Designing an antibody against a BrnT family toxin

The starting design is an antibody Fv set against a BrnT family toxin from Gemmatimonadota. Structures and binding outcomes alike come from computation, and none has been measured.

Target: MAILPDYFPDLEGFQWDAGNQAKNWDGHQVASGEIEQSFFNRPVIVAADRKHSRVEARHYLLGRSNEGRELTITFTIRGRLIRPIMARPMSRRERREYAQRKAVEAEGT

Starting design: VH: EVKLLESGPGLVQPSQTLSLTCTVSGFPLNRALMSWVRQPPGKGLEWIAAINPFDELDYNSALKSRLSINRDTSKSQVFLKMNSLQTEDTAIYFCTRSQLFKGEGYWGPGTMVTVSS VL: DIQMTQSPPSLSASLGDKVTITCQASQDIFNSLAWYQQKPGKAPRQLIRYTSKLILGTPSRFSGSGSGRDFSFSISNVASEDIASYYCLQLGYPPTFGAGTKLEIK

Here is the predicted structure of the unmutated complex.
């Protein structure tokens, strides 16, 4: 399981445009605000999306909204900004991995 | 302790090329996003450019054609180059590192650049 | 580019007052806005990131709010050390600062 990249805290925000603003709401009822919250709420698991990184590096994040909704978010980095691509509820396997990370952070912090 | 320190020529002539260096310590530059901001005397702040850990660059649209930014991580230095200087490029130039998700921000003291004949 | 309209350009306040500075973006920037303080002769200091999140060391009397195009920055219980210029910065592409607000204490 990947750990949050060291440079990730240096990113300055999120890139939203017509190509990504509404589709996560339409597809999975995930608001842009929930996506943004997931990057600020601990724990966070980030990994490279090796299968889809040929042209532009992609990553995915396991995180949660302020209301506790557990989300999987696919994103890329555009210079200084995080560009969300897709967001959906975590799968059963992802929730297990996330729960294990919560236990590790509670014990190790 | 995090430190950022800008250095440059002080006085330059119009049409010359500006070269600025930001020397950093207290963090590994290869994991940092670094930015440049300037401030003409008595005026507001102007964002100039940024470089991320993968050498992806962002530039101020109005300045892009005259700017380059790069870094030497082994020397912990970030460089800003600006061609075709004009008197309106007179400003204090700052380097900065913002850590949005850690809630921290660092600025150098700035270096004054005067473009005058 | 995104224009940031910052108001007012200057403010005069008494100690203990609450003051409010606003920034309006020319297009939706969601929550990608920061607030900076610059005391005379000093480098800027970031006070607030991402609309409302305080930077480490920022006194709690500072606050930020808003979303979309309309943003506010407030200082409650203004103190003499708050004499400075204040700038908003939108962090989209490319980043742009507001014109600034100079705060003076009566």
């Amino acid at each position: 399981m990947a750990i949050l990249p060291d440079y990730f805290p240096d990113l300055e925000g999120f890139q939203w445009d017509a190509g990504n603003q509404a589709k996560n709401w339409d597809g999975h009822q995930v608001a842009s605000g929930e996506i943004e919250q997931s990057f600020f709420n601990r724990p966070v698991i980030v990994a490279a999306d090796r299968k889809h990184s040929r042209v532009e590096a992609r990553h995915y994040l396991l995180g949660r909204s302020n209301e506790g909704r557990e989300l999987t978010i696919t994103f890329t980095i555009r210079g200084r900004l995080i560009r969300p691509i897709m967001a959906r509820p975590m799968s059963r396997r992802e929730r297990r991995e996330y729960a294990q990370r919560k236990a590790v952070e509670a014990e190790g912090t | 302790e995090v430190k950022l320190l800008e250095s440059g020529p002080g006085l330059v002539q119009p049409s010359q090329t500006l070269s600025l260096t930001c020397t950093v310590s207290g963090f590994p530059l290869n994991r940092a996003l670094m930015s440049w901001v300037r401030q003409p005397p008595g005026k507001g702040l102007e964002w100039i450019a940024a470089i991320n850990p993968f050498d992806e660059l962002d530039y101020n649209s109005a300045l892009k054609s005259r700017l380059s930014i790069n870094r030497d991580t082994s020397k912990s230095q970030v460089f800003l180059k600006m061609n075709s200087l004009q008197t309106e490029d007179t400003a204090i130039y700052f380097c900065t590192r913002s850590q949005l998700f850690k809630g921290e921000g660092y600025w150098g003291p700035g270096t004054m650049v005067t473009v005058s004949s | 580019d995104i224009q940031m309209t910052q108001s007012p350009p200057s403010l005069s306040a008494s100690l203990g007052d609450k003051v409010t500075i606003t920034c309006q973006a020319s297009q939706d920037i969601f929550n990608s806005l920061a607030w900076y303080q610059q005391k005379p002769g000093k480098a800027p200091r970031q006070l607030i990131r991402y609309t409302s999140k305080l930077i480490l060391g920022t006194p709690s009397r500072f606050s930020g709010s808003g979303s979309g195009r309309d943003f506010s920055f407030s200082i409650s219980n203004v103190a003499s050390e708050d004499i400075a210029s204040y700038y908003c910065l939108q962090l989209g592409y490319p980043p742009t600062f507001g014109a600034g607000t100079k705060l003076e204490i009566k």

Numbering is sequential along each chain, and antibody residues are always marked heavy or light. At the tip of CDR-H3, heavy L100 and F101 lie against a largely hydrophobic target surface that includes P9, L11 and F40. Around them, heavy R31, R97 and D58 form salt bridges with target D6, D10 and R80, respectively. The light chain adds aromatic contacts, with light F30 against target W16 and light Y50 against target F14 and F40.

1. Taken alone, light K53->I is predicted to bind the target about as tightly as the starting design. Both side chains in this CDR-L2 position rest against target F40, suggesting that the contact needs only a stretch of hydrocarbon, with or without a charge. The lysine stays.

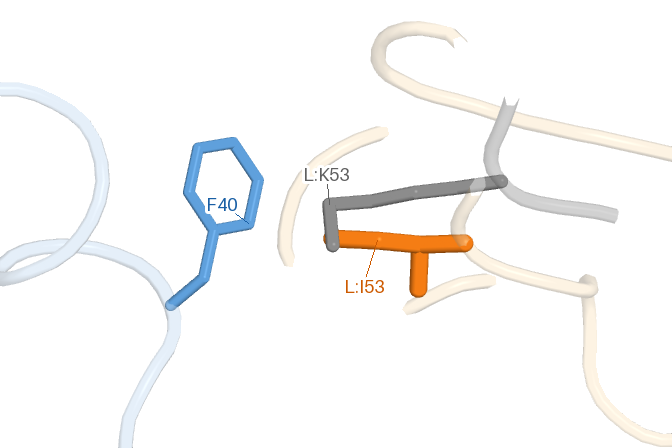
Light K53->I beside target F40, with the old side chain in gray, the new one in orange and the target in blue. Each close-up shows one of several predicted models, with close polar atoms joined by dashes; the text follows the consensus of the predictions, so the two can differ.

2. What heavy F54->V does, in the model, is leave binding about as it was. The CDR-H2 phenylalanine leans on target Y7, which the smaller valine hardly reaches. That ring contact seems to add little, and the starting design remains in place.

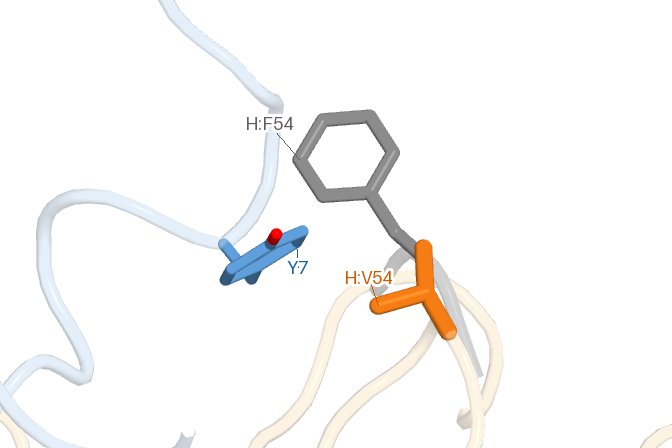
Heavy F54->V beside target Y7.

3. For heavy D58->Y/light L91->W/light G92->P, the prediction is much weaker binding than the starting design. All the original residues engage target R80: heavy D58 through a salt bridge, and light L91 and G92 through their CDR-L3 backbone. Losing the acid, adding bulk or stiffening the loop could each disturb that arrangement. The model cannot place the mutant reliably, and no single mutation can be blamed.

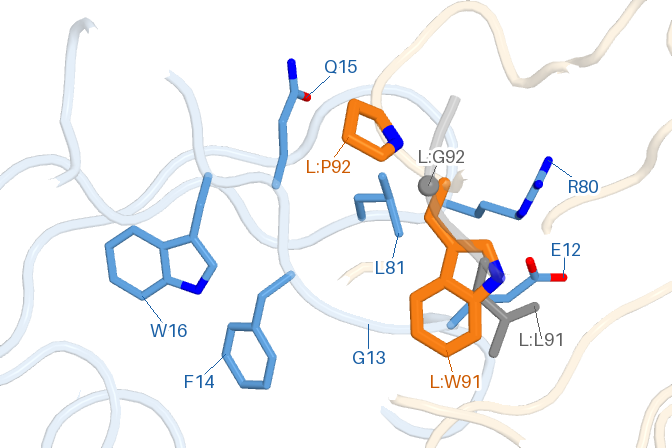
Light L91->W/light G92->P with target E12, the stretch through W16, and R80.

4. Once heavy F101->Y/light N31->P/light G92->N is introduced, the predicted interaction is badly undermined. Heavy F101 normally nestles among target F8, P9, L11, F14, F39, F40 and I82, where a hydroxyl could be costly to bury. The light mutations also alter backbone flexibility near target E36 and R80. With no dependable structure for the mutant, these remain possibilities.

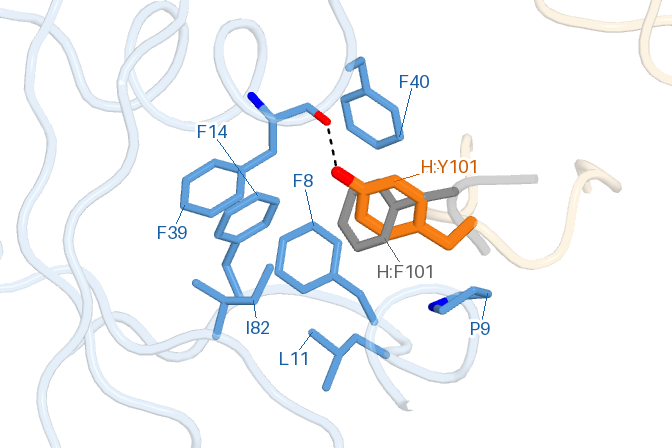
Heavy F101->Y among target F8, P9, L11, F14, F39, F40 and I82.

5. Carrying heavy E56->N, the antibody is predicted to fall far short of the starting design. The CDR-H2 glutamate hydrogen-bonds to the backbone of target G79. Asparagine is shorter and neutral, so reach or charge may matter, though the mutant's placement is too uncertain to tell.

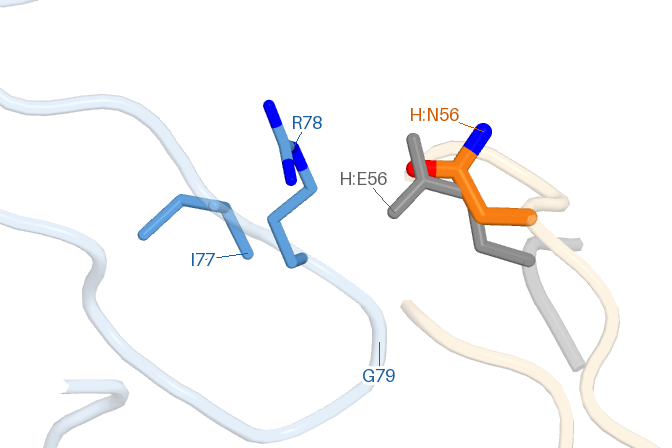
Heavy E56->N near target I77, R78 and G79.

6. Binding-wise, light F30->I/light R49->K/light Y50->D is predicted to be severely impaired. Light F30 covers target W16 and Q21, while framework residue light R49 only grazes target F40. Light Y50 contacts target F14 and F40 and hydrogen-bonds to target E36. The mutant has no trustworthy binding geometry, but removing aromatic rings and putting an acid near a glutamate are plausible costs.

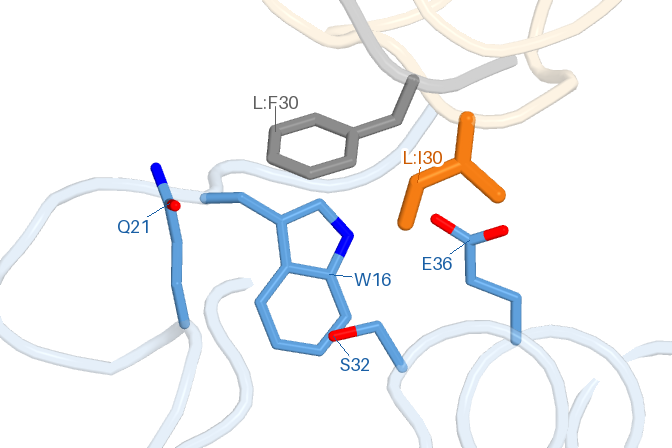
Light F30->I near target W16, Q21, S32 and E36, laid onto the earlier design's pose.

7. On its own, heavy D58->E is predicted to bind more tightly than the starting design. The CDR-H2 acid keeps its salt bridge and packing with target R80, while giving up a hydrogen bond to that residue's backbone. Perhaps the longer side chain meets the arginine more comfortably. This becomes the best design so far.

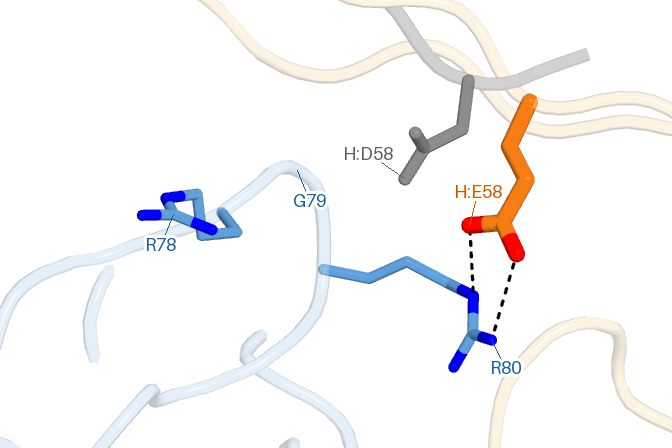
Heavy D58->E beside target R78, G79 and R80.

8. What heavy S35->F/light Y50->G/light G92->T does is sharply reduce predicted binding relative to the best design so far. It puts a large ring near target E12, strips away the tyrosine that meets target F14, E36 and F40, and replaces the glycine bonded to target R80. Any of these could hurt, and the model settles on no clear arrangement.

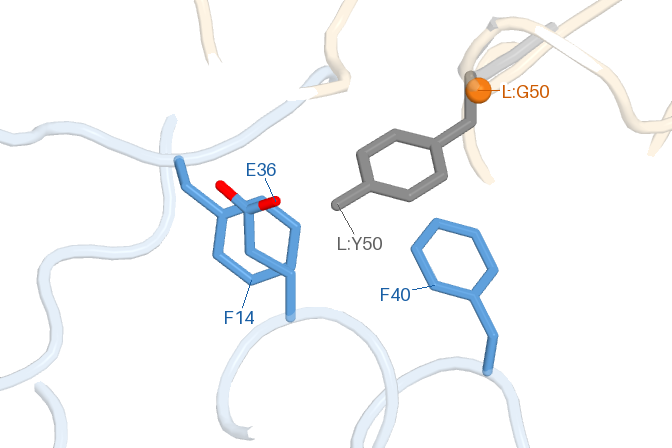
Light Y50->G near target F14, E36 and F40, laid onto the earlier design's pose.

9. For heavy L100->D, the computed verdict is far weaker binding than the best design so far. The leucine lies against target L11, E12 and F40, and its backbone bonds to that of target P9. The mutant cannot be positioned with confidence, but a negative charge between greasy side chains and a glutamate is likely a poor fit.

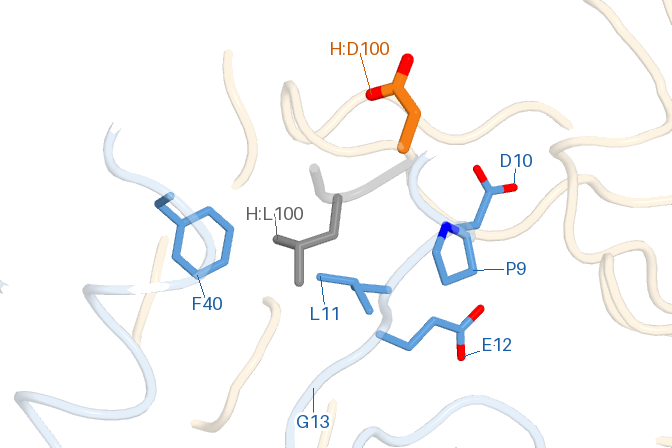
Heavy L100->D with target P9 through G13, and F40.

10. With heavy L33->S, the modelled interaction is greatly weakened. This CDR-H1 position keeps its backbone hydrogen bond to target D10 but loses the leucine's packing against target D10 and R80. Heavy F101 also loses its hold on target P9, hinting that the leucine helps seat the neighbouring loop.

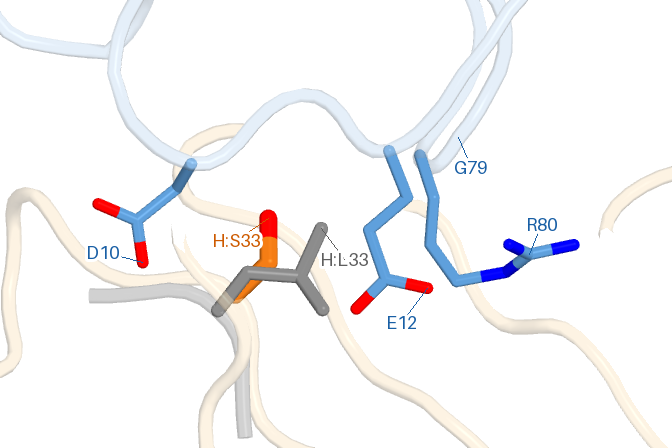
Heavy L33->S near target D10, E12, G79 and R80.

11. The heavy L33->R mutant is expected to bind far less well than the best design so far. Arginine might pair with target D10, but it would also bring a positive charge close to target R80, and no convincing complex emerges. Together with the serine result, this suggests the space suits a medium-sized nonpolar side chain.

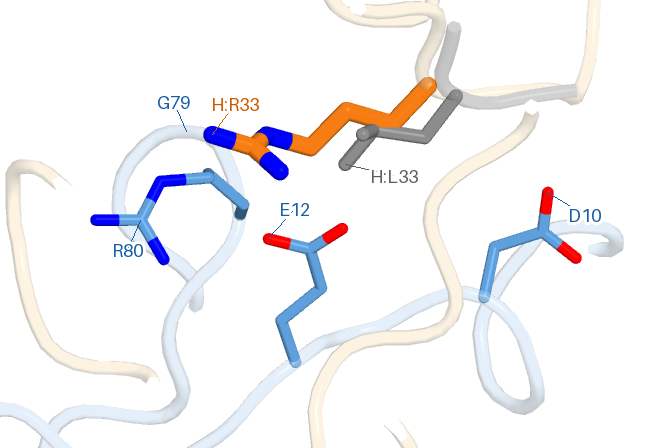
Heavy L33->R near target D10, E12, G79 and R80, laid onto the earlier design's pose.

12. In binding terms, heavy R31->T is a predicted improvement. The CDR-H1 arginine forms a salt bridge with target D6, whereas threonine simply rests against it. The contacts do not explain the gain, but they show that this salt bridge is dispensable in the model. The mutation joins heavy D58->E in the best design so far.

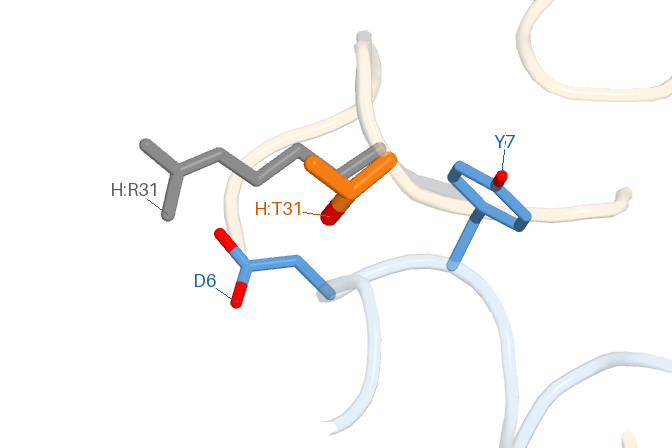
Heavy R31->T beside target D6 and Y7.

13. By itself, heavy S98->I is expected to bind less tightly than the best design so far. Both residues only brush target P9, D10 and E12, so the contacts offer no explanation. The branched side chain might affect the shape of CDR-H3.

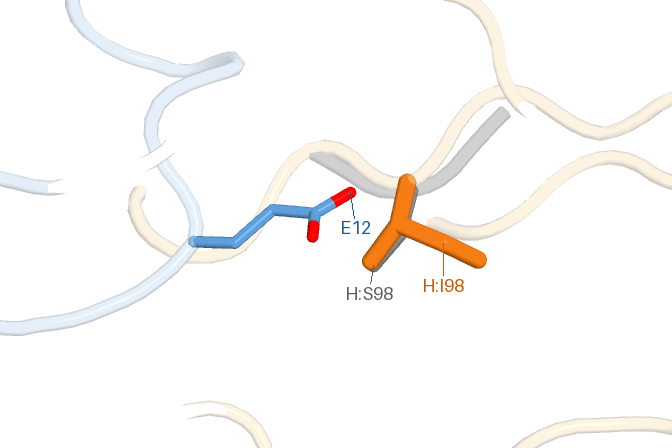
Heavy S98->I near target E12.

14. The predicted effect of light K53->Y is to leave binding much as it was. Tyrosine meets target F40 just as lysine and isoleucine do, with no evident reward for pairing aromatic rings. The position looks tolerant, and lysine again stays.

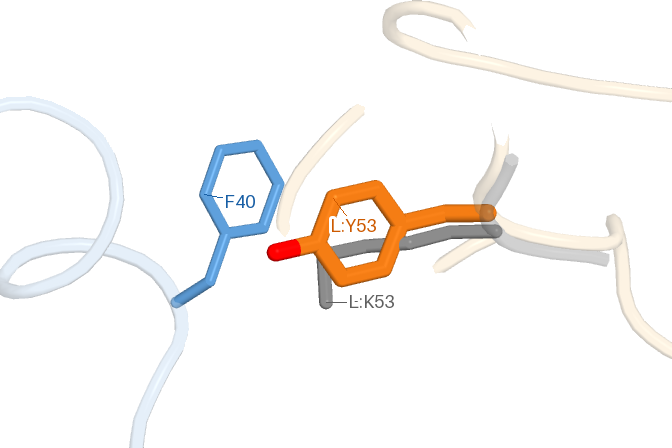
Light K53->Y beside target F40.

15. For heavy Q99->R, the model calls binding much weaker than the best design so far. The CDR-H3 glutamine touches target P9 and hydrogen-bonds to target D10, while arginine trades these for a salt bridge to target D10. Some packing appears nearby, but heavy L100 leaves target F40 and light N31 loses a hydrogen bond to target E36. Fitting in the arginine may shift the interface at a cost the charge pair cannot repay.

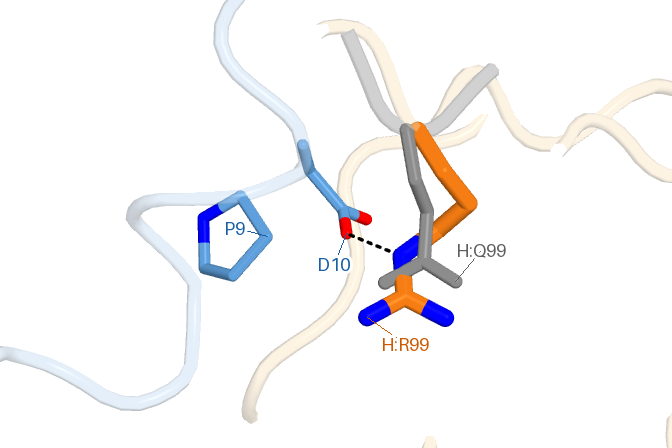
Heavy Q99->R beside target P9 and D10.

16. Once light F30->I is made alone, predicted binding is weakened. The CDR-L1 isoleucine still contacts target W16 but exchanges target Q21 for E36. Light N31 loses its hydrogen bond to target E36, and contacts around target G79 and R80 rearrange. A flat ring appears to suit this surface better than a branched chain.

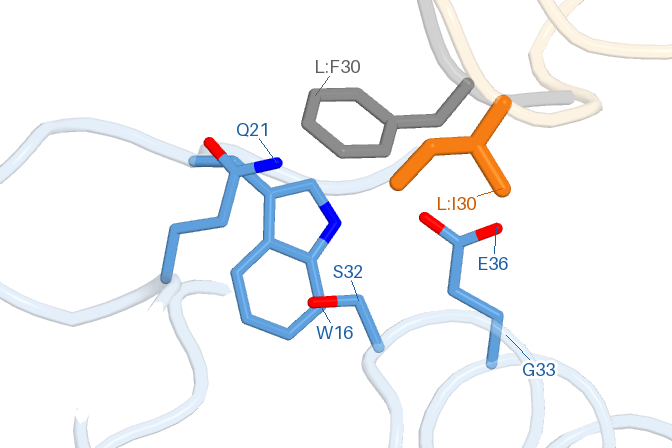
Light F30->I near target W16, Q21, S32, G33 and E36.

17. Carrying heavy S35->R/heavy L100->M/light S32->N, the antibody is predicted to outperform the best design so far. Both serines hardly touch the target, but heavy R35 forms a salt bridge with target E12, and light N32 hydrogen-bonds to the backbone of target F14. Heavy M100 preserves the leucine's contacts. The light chain gains packing against target E12, G13 and Q15, while CDR-H2 loses some around target G79 and R80. The new polar bonds may drive the gain, but no mutation is tested alone, and all are kept.

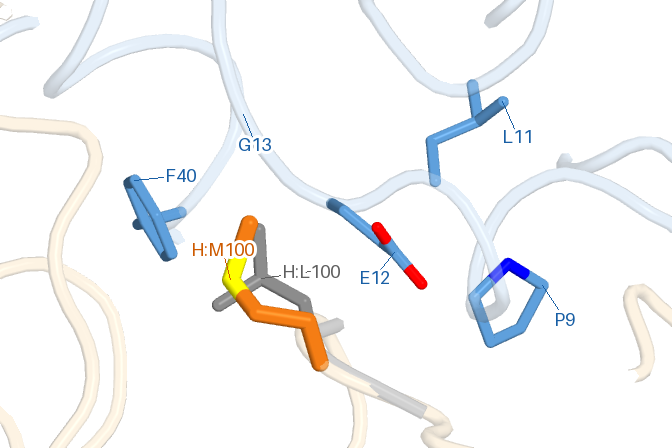
Heavy L100->M with target P9, L11, E12, G13 and F40.

That mutant is the best overall, combining heavy R31->T/S35->R/D58->E/L100->M with light S32->N. Its interface is modelled confidently, and it is predicted to bind far better than the starting design.

Final design: VH: EVKLLESGPGLVQPSQTLSLTCTVSGFPLNTALMRWVRQPPGKGLEWIAAINPFDELEYNSALKSRLSINRDTSKSQVFLKMNSLQTEDTAIYFCTRSQMFKGEGYWGPGTMVTVSS VL: DIQMTQSPPSLSASLGDKVTITCQASQDIFNNLAWYQQKPGKAPRQLIRYTSKLILGTPSRFSGSGSGRDFSFSISNVASEDIASYYCLQLGYPPTFGAGTKLEIK

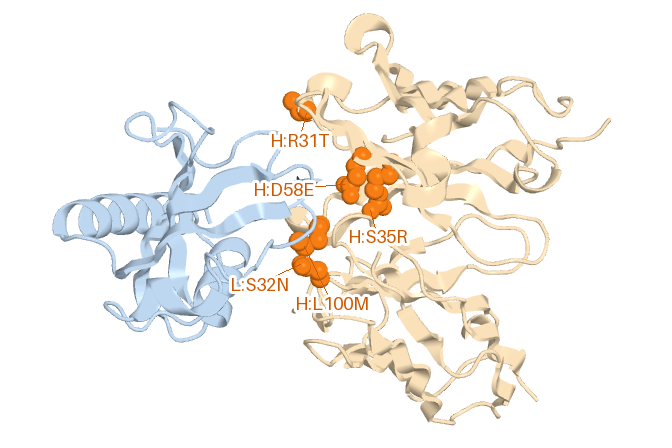
The whole final complex, with the target pale blue, the antibody pale orange and side chains that differ from the start as orange spheres.

So what does this target want? The predictions favor hydrophobic side chains at the centre: heavy L100 or M100 against target L11 and F40, and heavy L33 between target D10 and R80. Heavy F101, light Y50 and light G92 also look worth keeping, although they are only ever changed alongside other residues. Light F30 is preferred over isoleucine against target W16.

Around that centre, the predictions favor well-fitted polar partners: heavy E56 for target G79, heavy E58 for target R80, and heavy Q99 alongside heavy R97 for target D10. Heavy R35 and light N32, reaching target E12 and F14, are supported as part of a combination. Heavy position 31 does better with threonine, while heavy 54 and light 53 accept the substitutions tried.

The predictions argue against charge at heavy 33 or 100, shrinking heavy 33 to serine, isoleucine at heavy 98 and arginine at heavy 99. A salt bridge is no guarantee of better predicted binding here, and its value seems to depend on how well the rest of the interface fits around it.